Student: The target is an acyloxyacyl hydrolase from unclassified Acidobacteriota, possibly just one domain: MAGGVREGDFWILQFRWGKILTSPHAPGFLKGTIEYAFEVVPAMIIRQSSTVYGGGFNPLVLQYNFTSHPKLTPYILMGGGMLFTTDQVPADTSRFNFTPQGGAGIFLQMWDRKSLEFGVRYHHISNASTAPRNPGRNSLLLHMGFSWWR

The starting design is a 64-residue minibinder: GPGNERFTITLYVDEIPLDPPADDETPEAYLRRFARDVRRGLRAMPVNLPAFLASAAELAEIVD

Here is the predicted structure of the unmutated complex.
Amino acid sequence: MAGGVREGDFWILQFRWGKILTSPHAPGFLKGTIEYAFEVVPAMIIRQSSTVYGGGFNPLVLQYNFTSHPKLTPYILMGGGMLFTTDQVPADTSRFNFTPQGGAGIFLQMWDRKSLEFGVRYHHISNASTAPRNPGRNSLLLHMGFSWWR
Amino acid sequence: GPGNERFTITLYVDEIPLDPPADDETPEAYLRRFARDVRRGLRAMPVNLPAFLASAAELAEIVD
């Protein structure tokens, strides 16, 4: 299974395309760029009372990259999207949910035009009361990735 | 062109559930449980780091 999945209650495979929207701006340690990203989640596994499979996408992700250092790029982001699952998440709720999220992380350039990525996201699953019950599901997702410039 | 578009693939994910407080859970007890859950999640990451680094190095050889 791709995406570096490990034992846990929530497994995700994610691809992201990002576009830098601005040149670096702001003084000192606040110097940075704004990035728009679109993310696809072709596979997701959620373990609750039973194992549930899903997929989705995050069409709106906005990220601020702190660009003061040439090889280490801290970032913060916020975004959200949609998740479609084979069974209700949480149980007895909905198979269609929204996933608002926010986070922070780093890119660490280790190769020419290629980086390791490490991050943490607050991730919320909610049907936005489109079903009678909407208790939701909240998680911190710790993630590690690989990134390259086009 | 170079420098304004990038791709990222997530190679490893671990989840730390953020359960709400139980009805009879004090704020102090909730914070202790949250801290325990975070610590448990963070202890799992070093176990996966060697495999992640190997995968990233392989991708660096393949991606142009």

Where do they meet?

Tutor: The binder's strand, positions 5 to 16, forms backbone hydrogen bonds with two target strands, roughly F10 to I20 and N138 to W149. Its helix covers a hydrophobic patch including target L116, M144 and F146. All structures and outcomes here are computed, and none is confirmed by experiment.

Student: We compare each trial with the best design so far, the incumbent. Trial 1 changes F to R at position 7 and D to A at position 14. F7 lies against target W17, W148 and R150; D14 bonds to target L142 through its backbone. Good or bad for binding?

Tutor: Good, by prediction, and both replacements carry forward. R7 keeps those contacts despite the like charge of R150, while A14 gains side-chain contact with L142. Removing a charge beside leucine may help, but neither replacement is tested alone.

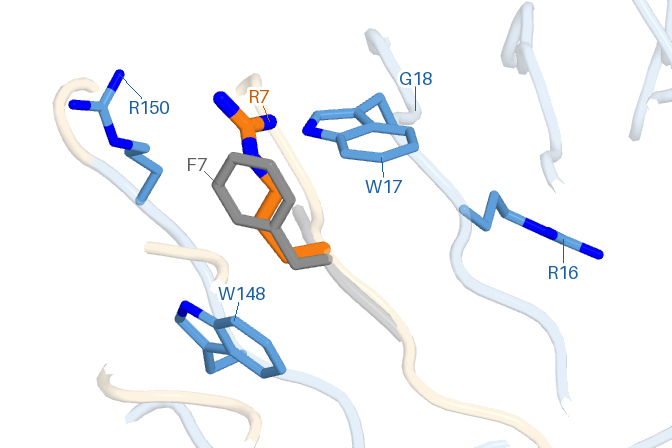
F to R at position 7 near target W17, W148 and R150, with the old side chain gray, the new orange and target residues blue. Here and below, any dashes link polar atoms that lie close in one sampled model; the text follows the consensus of the predictions, so the two can differ.

Student: Trial 2 changes E to Q at position 5 and L to Q at position 18. E5 touches target R150; L18, in a loop, rests on target Y122 and L140. Is my colleague right to expect weaker binding?

Tutor: Yes, much weaker in the prediction. Q5 keeps only its backbone bond. Q18 retains its contacts, but a polar amide probably suits those hydrophobic neighbours less.

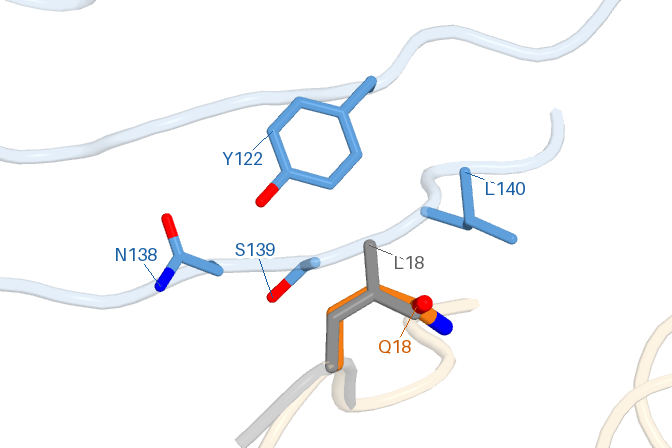
L to Q at position 18, beside target Y122, N138, S139 and L140.

Student: Trial 3 changes R to L at position 40, a helix residue without steady target contact. How is the thermodynamic favourability of binding affected?

Tutor: It is predicted to stay about the same. Leucine makes no lasting contact either, and the incumbent keeps R40.

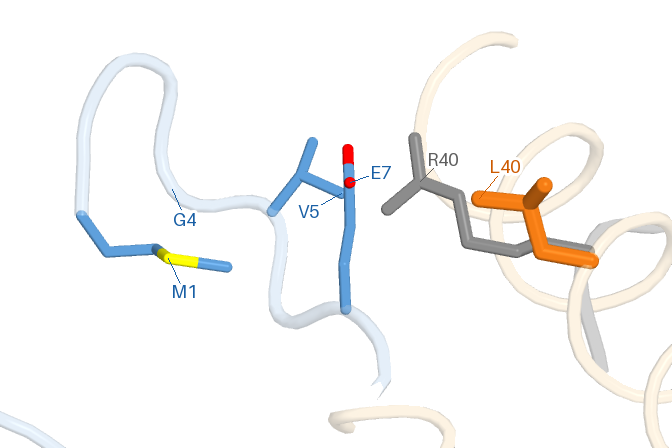
R to L at position 40, with target V5 and E7.

Student: Trial 4 changes R to M at position 6, T to M at position 10 and E to I at position 15. R6 forms a salt bridge with target E35, T10 touches target H143, and E15 pairs with target R137 and S139. Good or bad?

Tutor: Very bad, as modelled. The new side chains add packing against target I20, Q14 and I12, but those salt bridges and the S139 hydrogen bond disappear, probably outweighing it.

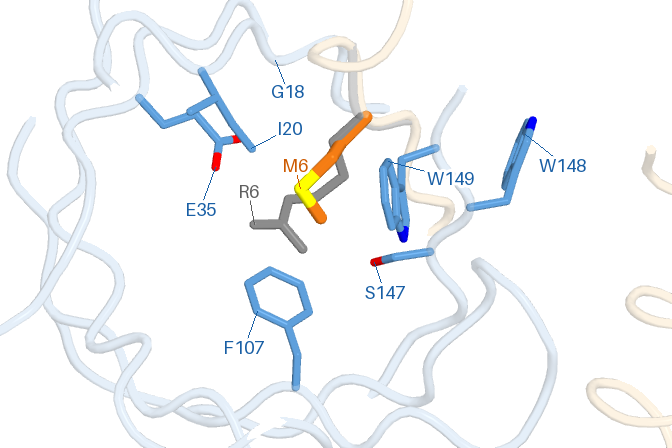
R to M at position 6, near target I20, E35, F107 and W149.

Student: Trial 5 changes N to D at position 4, I to Y at position 9 and Y to E at position 12. N4 touches target I20, I9 meets target F15 and W148, and Y12 hydrogen-bonds to target Q14 and R121. My colleague expects poorer binding. Do you?

Tutor: Yes, the predicted loss is large. D4 gains a salt bridge to target K19 and Y9 keeps its contacts. E12 loses both side-chain hydrogen bonds and some packing, a plausible cause.

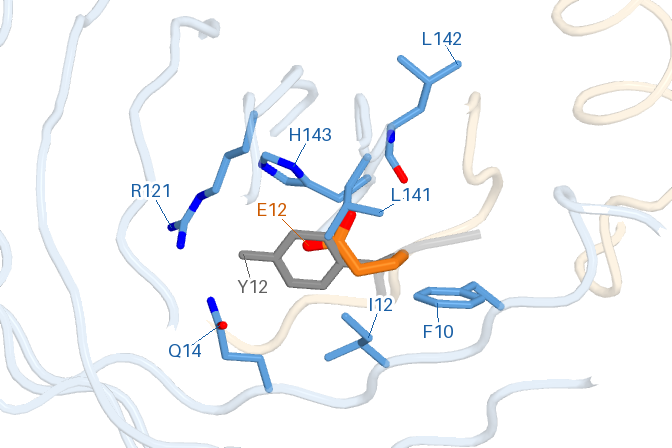
Y to E at position 12, among target I12, Q14, R121 and H143.

Student: Trial 6 changes R to L at position 7, I to L at position 9 and A to L at position 60. All three touch target W148. What happens to the favourability of binding?

Tutor: The computed favourability falls sharply. L7 keeps its packing, L9 trades W148 for target L13, and L60 adds target F146. Binder F52 loses F146, so the larger residue may displace the helix.

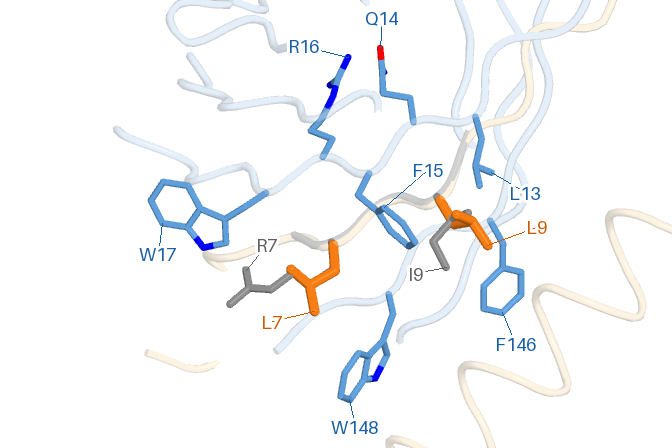
R to L at position 7 and I to L at position 9, near target F15, W17 and W148.

Student: Trial 7 changes D to L at position 64, the binder's end, which forms a salt bridge with target R150. Good or bad?

Tutor: Bad, in the prediction. Leucine only grazes R150, and losing the charge pair is the likely cost.

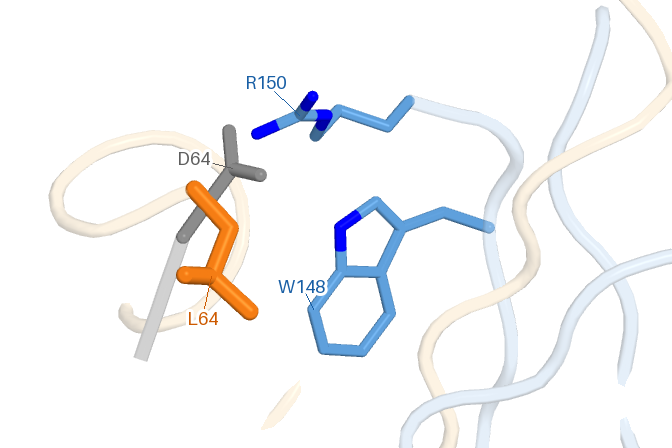
D to L at position 64, with target W148 and R150.

Student: Trial 8 changes L to Q at position 42 and A to Q at position 56. These helix residues touch target L142 and F146, respectively. Is binding poorer, as my colleague thinks?

Tutor: Yes, it is predicted to be far poorer. Q42 loses contact, while Q56 still meets F146. Polar amides probably suit this oily surface badly.

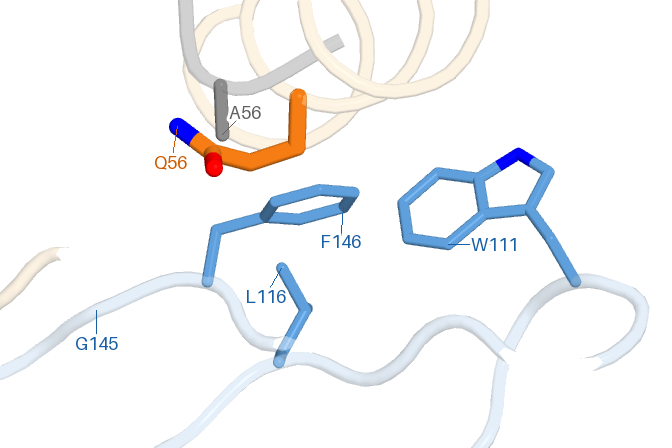
A to Q at position 56 near target L116 and F146, with the old binder overlaid on the new pose.

Student: Trial 9 changes S to A at position 55, in the helix, with no steady target contact. How does favourability respond?

Tutor: It goes up in the model, and A55 joins the incumbent. It makes no contact itself, but binder L59 now reaches target F15. Alanine favours helices and may steady this one.

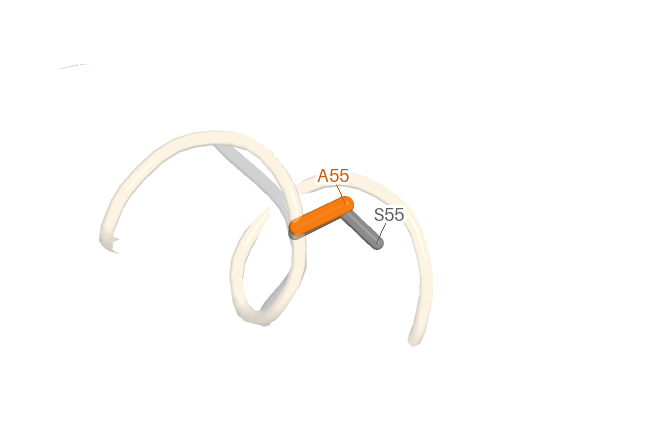
S to A at position 55, with no target residue close enough to draw.

Student: Trial 10 changes E to Y at position 5, I to E at position 9 and L to A at position 53. E5 has a backbone bond to target R150, I9 meets target F15 and W148, and L53 covers target L116 and F146. Good or bad?

Tutor: Very bad, by prediction. Y5 gains a hydrogen bond to target K19, but E9 puts charge against aromatic rings and A53 loses contact. Either could be costly.

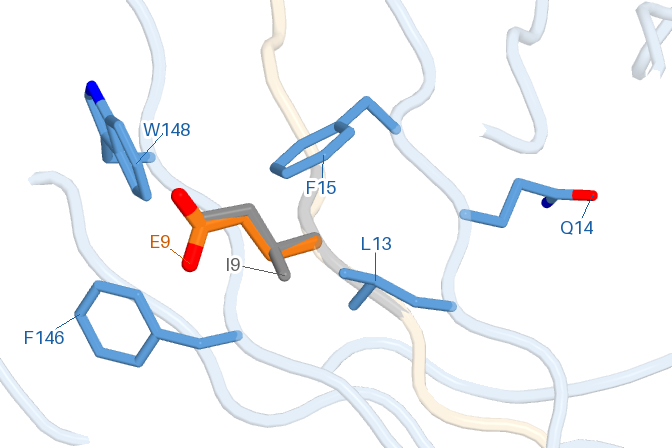
I to E at position 9, beside target F15, F146 and W148.

Student: Trial 11 changes D to G at position 24, Y to R at position 30 and E to A at position 61. None steadily touches the target. Is my colleague right that binding weakens?

Tutor: No, it is predicted to strengthen, and all three carry forward. They still make no steady contact. Binder D64 gains a hydrogen bond to target R150, but the contacts leave the improvement largely unexplained.

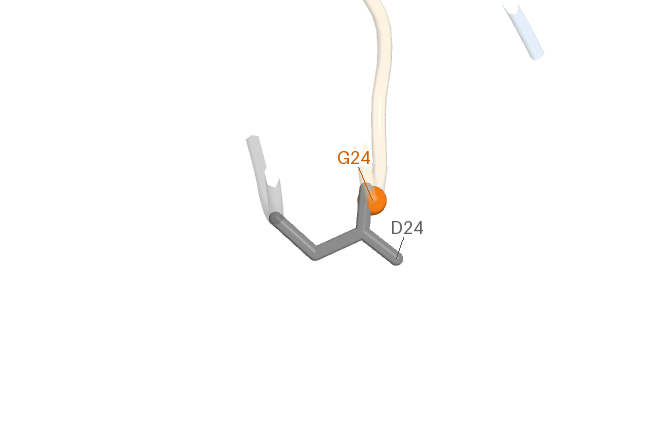
D to G at position 24, with the old binder overlaid on the new pose and no target residue close enough to draw.

Student: Trial 12 changes R to Y at position 7, which lies against target W17, W148 and R150. How is favourability affected?

Tutor: It drops steeply in the prediction. Tyrosine keeps those contacts, so the local chemistry offers little explanation. Farther along, binder Y12 loses its backbone bond to target I12, suggesting disturbed strand pairing.

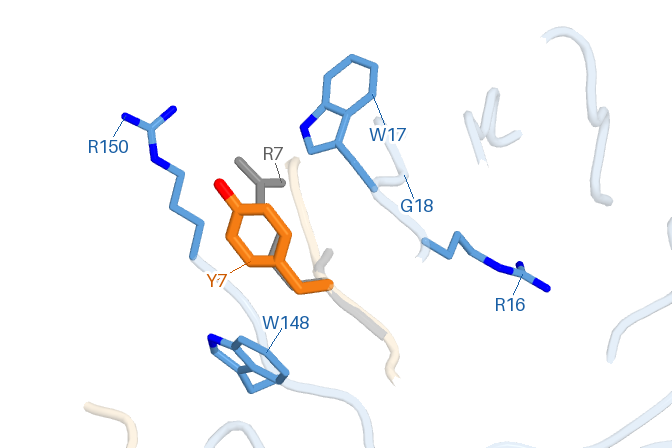
R to Y at position 7, near target W17, W148 and R150.

Student: Trial 13 changes N to D at position 4, Y to F at position 12 and I to L at position 16. N4 touches target I20, Y12 bonds to target Q14 and R121, and I16 meets target L140 and L142. Good or bad?

Tutor: Very bad, as computed. Their packing survives, and D4 pairs with target K19. F12 lacks the hydroxyl for those hydrogen bonds, which may matter, though the other replacements could contribute.

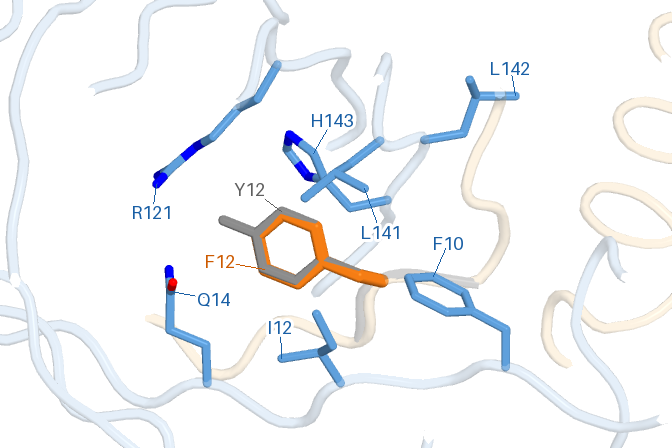
Y to F at position 12, with target Q14, R121 and H143.

Student: Trial 14 changes only E to I at position 15, the partner of target R137 and S139. Does it bind more poorly, as my colleague suspects?

Tutor: Yes, predicted binding is much poorer. Isoleucine touches target F10, I12 and L141 but loses the salt bridge and hydrogen bond. Hydrophobic packing apparently cannot replace them.

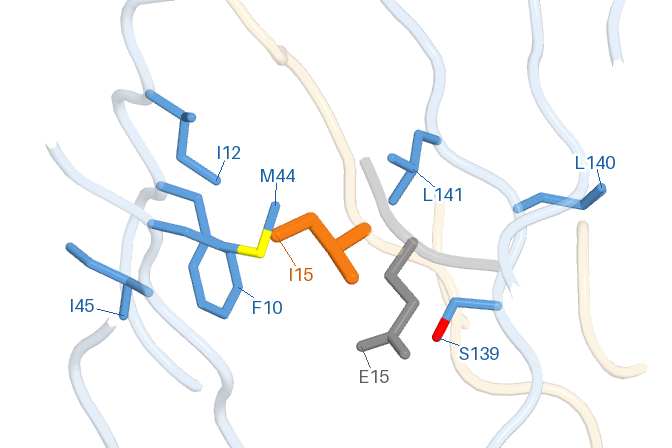
E to I at position 15, near target F10, I12, S139 and L141.

Student: Trial 15 changes R to W at position 6, L to A at position 53 and L to I at position 59. R6 pairs with target E35, L53 covers target L116 and F146, and L59 touches target F15. What becomes of favourability?

Tutor: It is predicted to fall a long way. W6 packs more widely but forfeits the salt bridge, A53 loses contact, and I59 moves to target L108. Lost charge pairing and helix packing may both count.

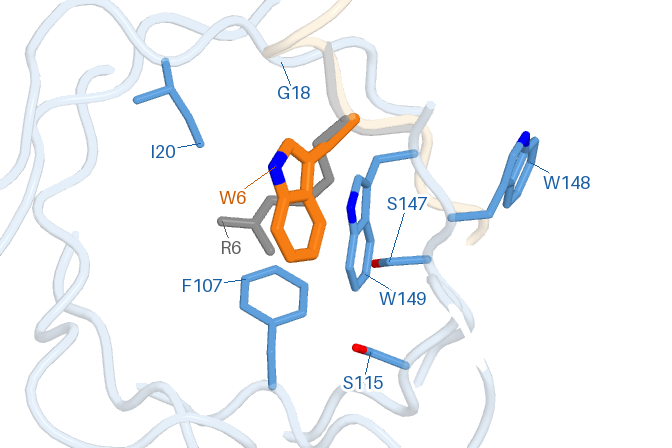
R to W at position 6, among target I20, F107, S147 and W149.

Student: Trial 16 changes A to L at position 14 and I to L at position 16. Both touch target L142, and I16 also meets target L140. Good or bad?

Tutor: Very bad, in the model. L14 still touches L142, but L16 loses its packing on both leucines. Extra bulk at 14 may crowd its neighbour.

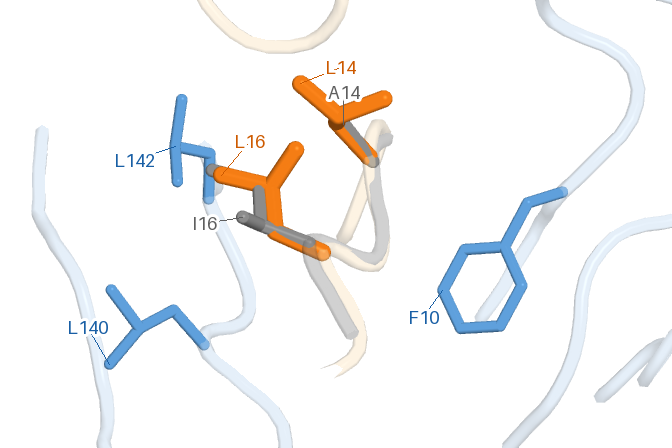
A to L at position 14 and I to L at position 16, beside target L140 and L142.

Student: Trial 17 changes N to K at position 4, E to S at position 15 and F to D at position 52. N4 touches target I20, E15 pairs with target R137, and F52 covers target M144 to F146. My colleague expects weaker binding. Is that so?

Tutor: Yes, much weaker by prediction. K4 keeps only its backbone bond, S15 loses the salt bridge, and D52 leaves the hydrophobic patch. The cost is probably shared.

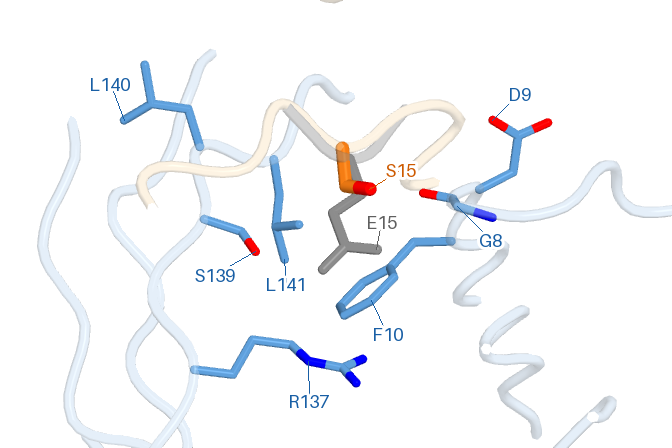
E to S at position 15, near target F10, R137 and S139.

Student: Trial 18 changes G to D at position 1 and T to L at position 8. G1 has no steady contact; T8 hydrogen-bonds to target S147. How is favourability affected?

Tutor: The computed favourability goes down. D1 stays free. L8 reaches more residues, including target F107 and E117, but loses the hydroxyl's bond, which may outweigh that gain.

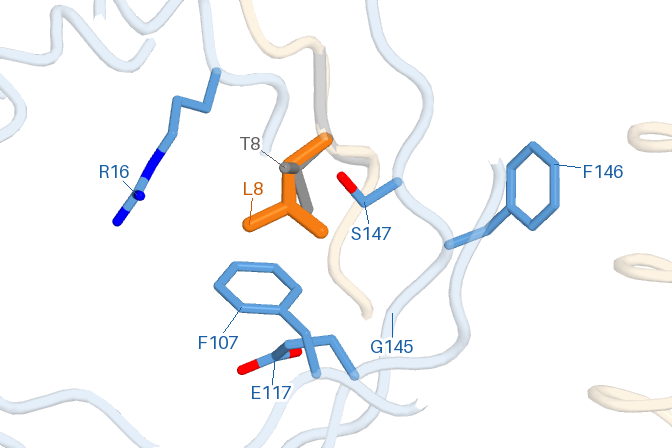
T to L at position 8, with target R16, F107, E117 and S147.

Student: Trial 19 changes R to Q at position 7, Y to I at position 12 and L to T at position 49. R7 touches target W17, Y12 bonds to target Q14 and R121, and L49 meets target M144. Good or bad?

Tutor: Very bad, as predicted. All those contacts vanish. The shorter side chains probably cannot reach their partners.

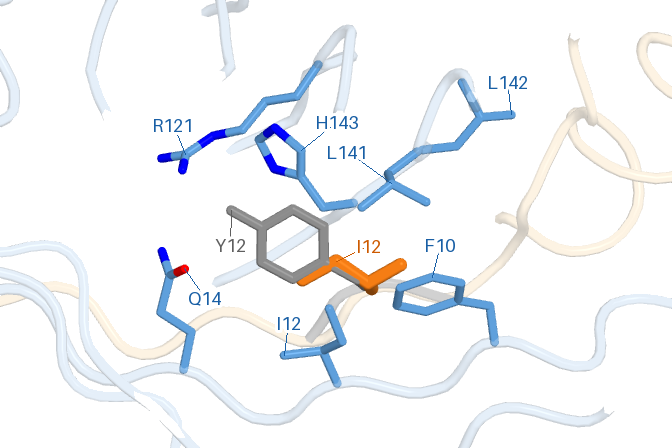
Y to I at position 12, near target Q14, R121, L141 and H143.

Student: Which design is best overall?

Tutor: The incumbent from trial 11, which carries R7, A14, G24, R30, A55 and A61 and is predicted to bind far better than the start: GPGNERRTITLYVAEIPLDPPADGETPEARLRRFARDVRRGLRAMPVNLPAFLAAAAELAAIVD

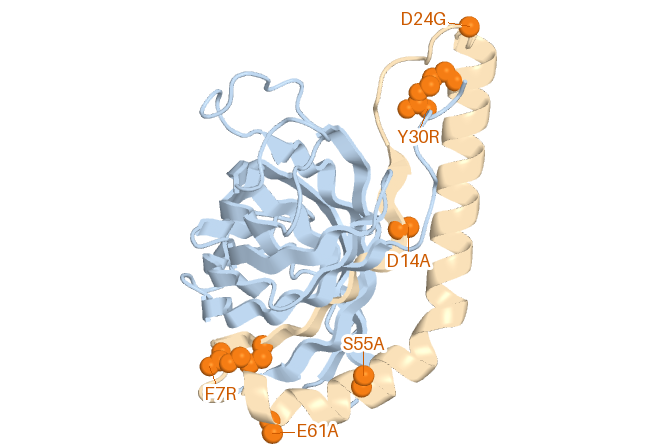
The final complex, target pale blue and binder pale orange, with side chains that differ from the start as orange spheres.

Student: What does this target want from a binder?

Tutor: The predictions favor a strand bonded to both target strands, with polar partners in specific places. Single replacements support binder E15 beside target R137 and S139, D64 beside target R150, and arginine over tyrosine at position 7. Combined replacements suggest, less directly, keeping binder R6 for target E35, T8 for target S147, and Y12 with its hydroxyl for target Q14 and R121.

They also favor hydrophobic side chains at binder I9, I16, L18, L42, L49, F52 and L53, and alanine at 14, 55, 56 and 60. They argue against putting polar groups on the hydrophobic patch, enlarging those alanines, or trading a salt bridge or hydrogen bond for extra packing.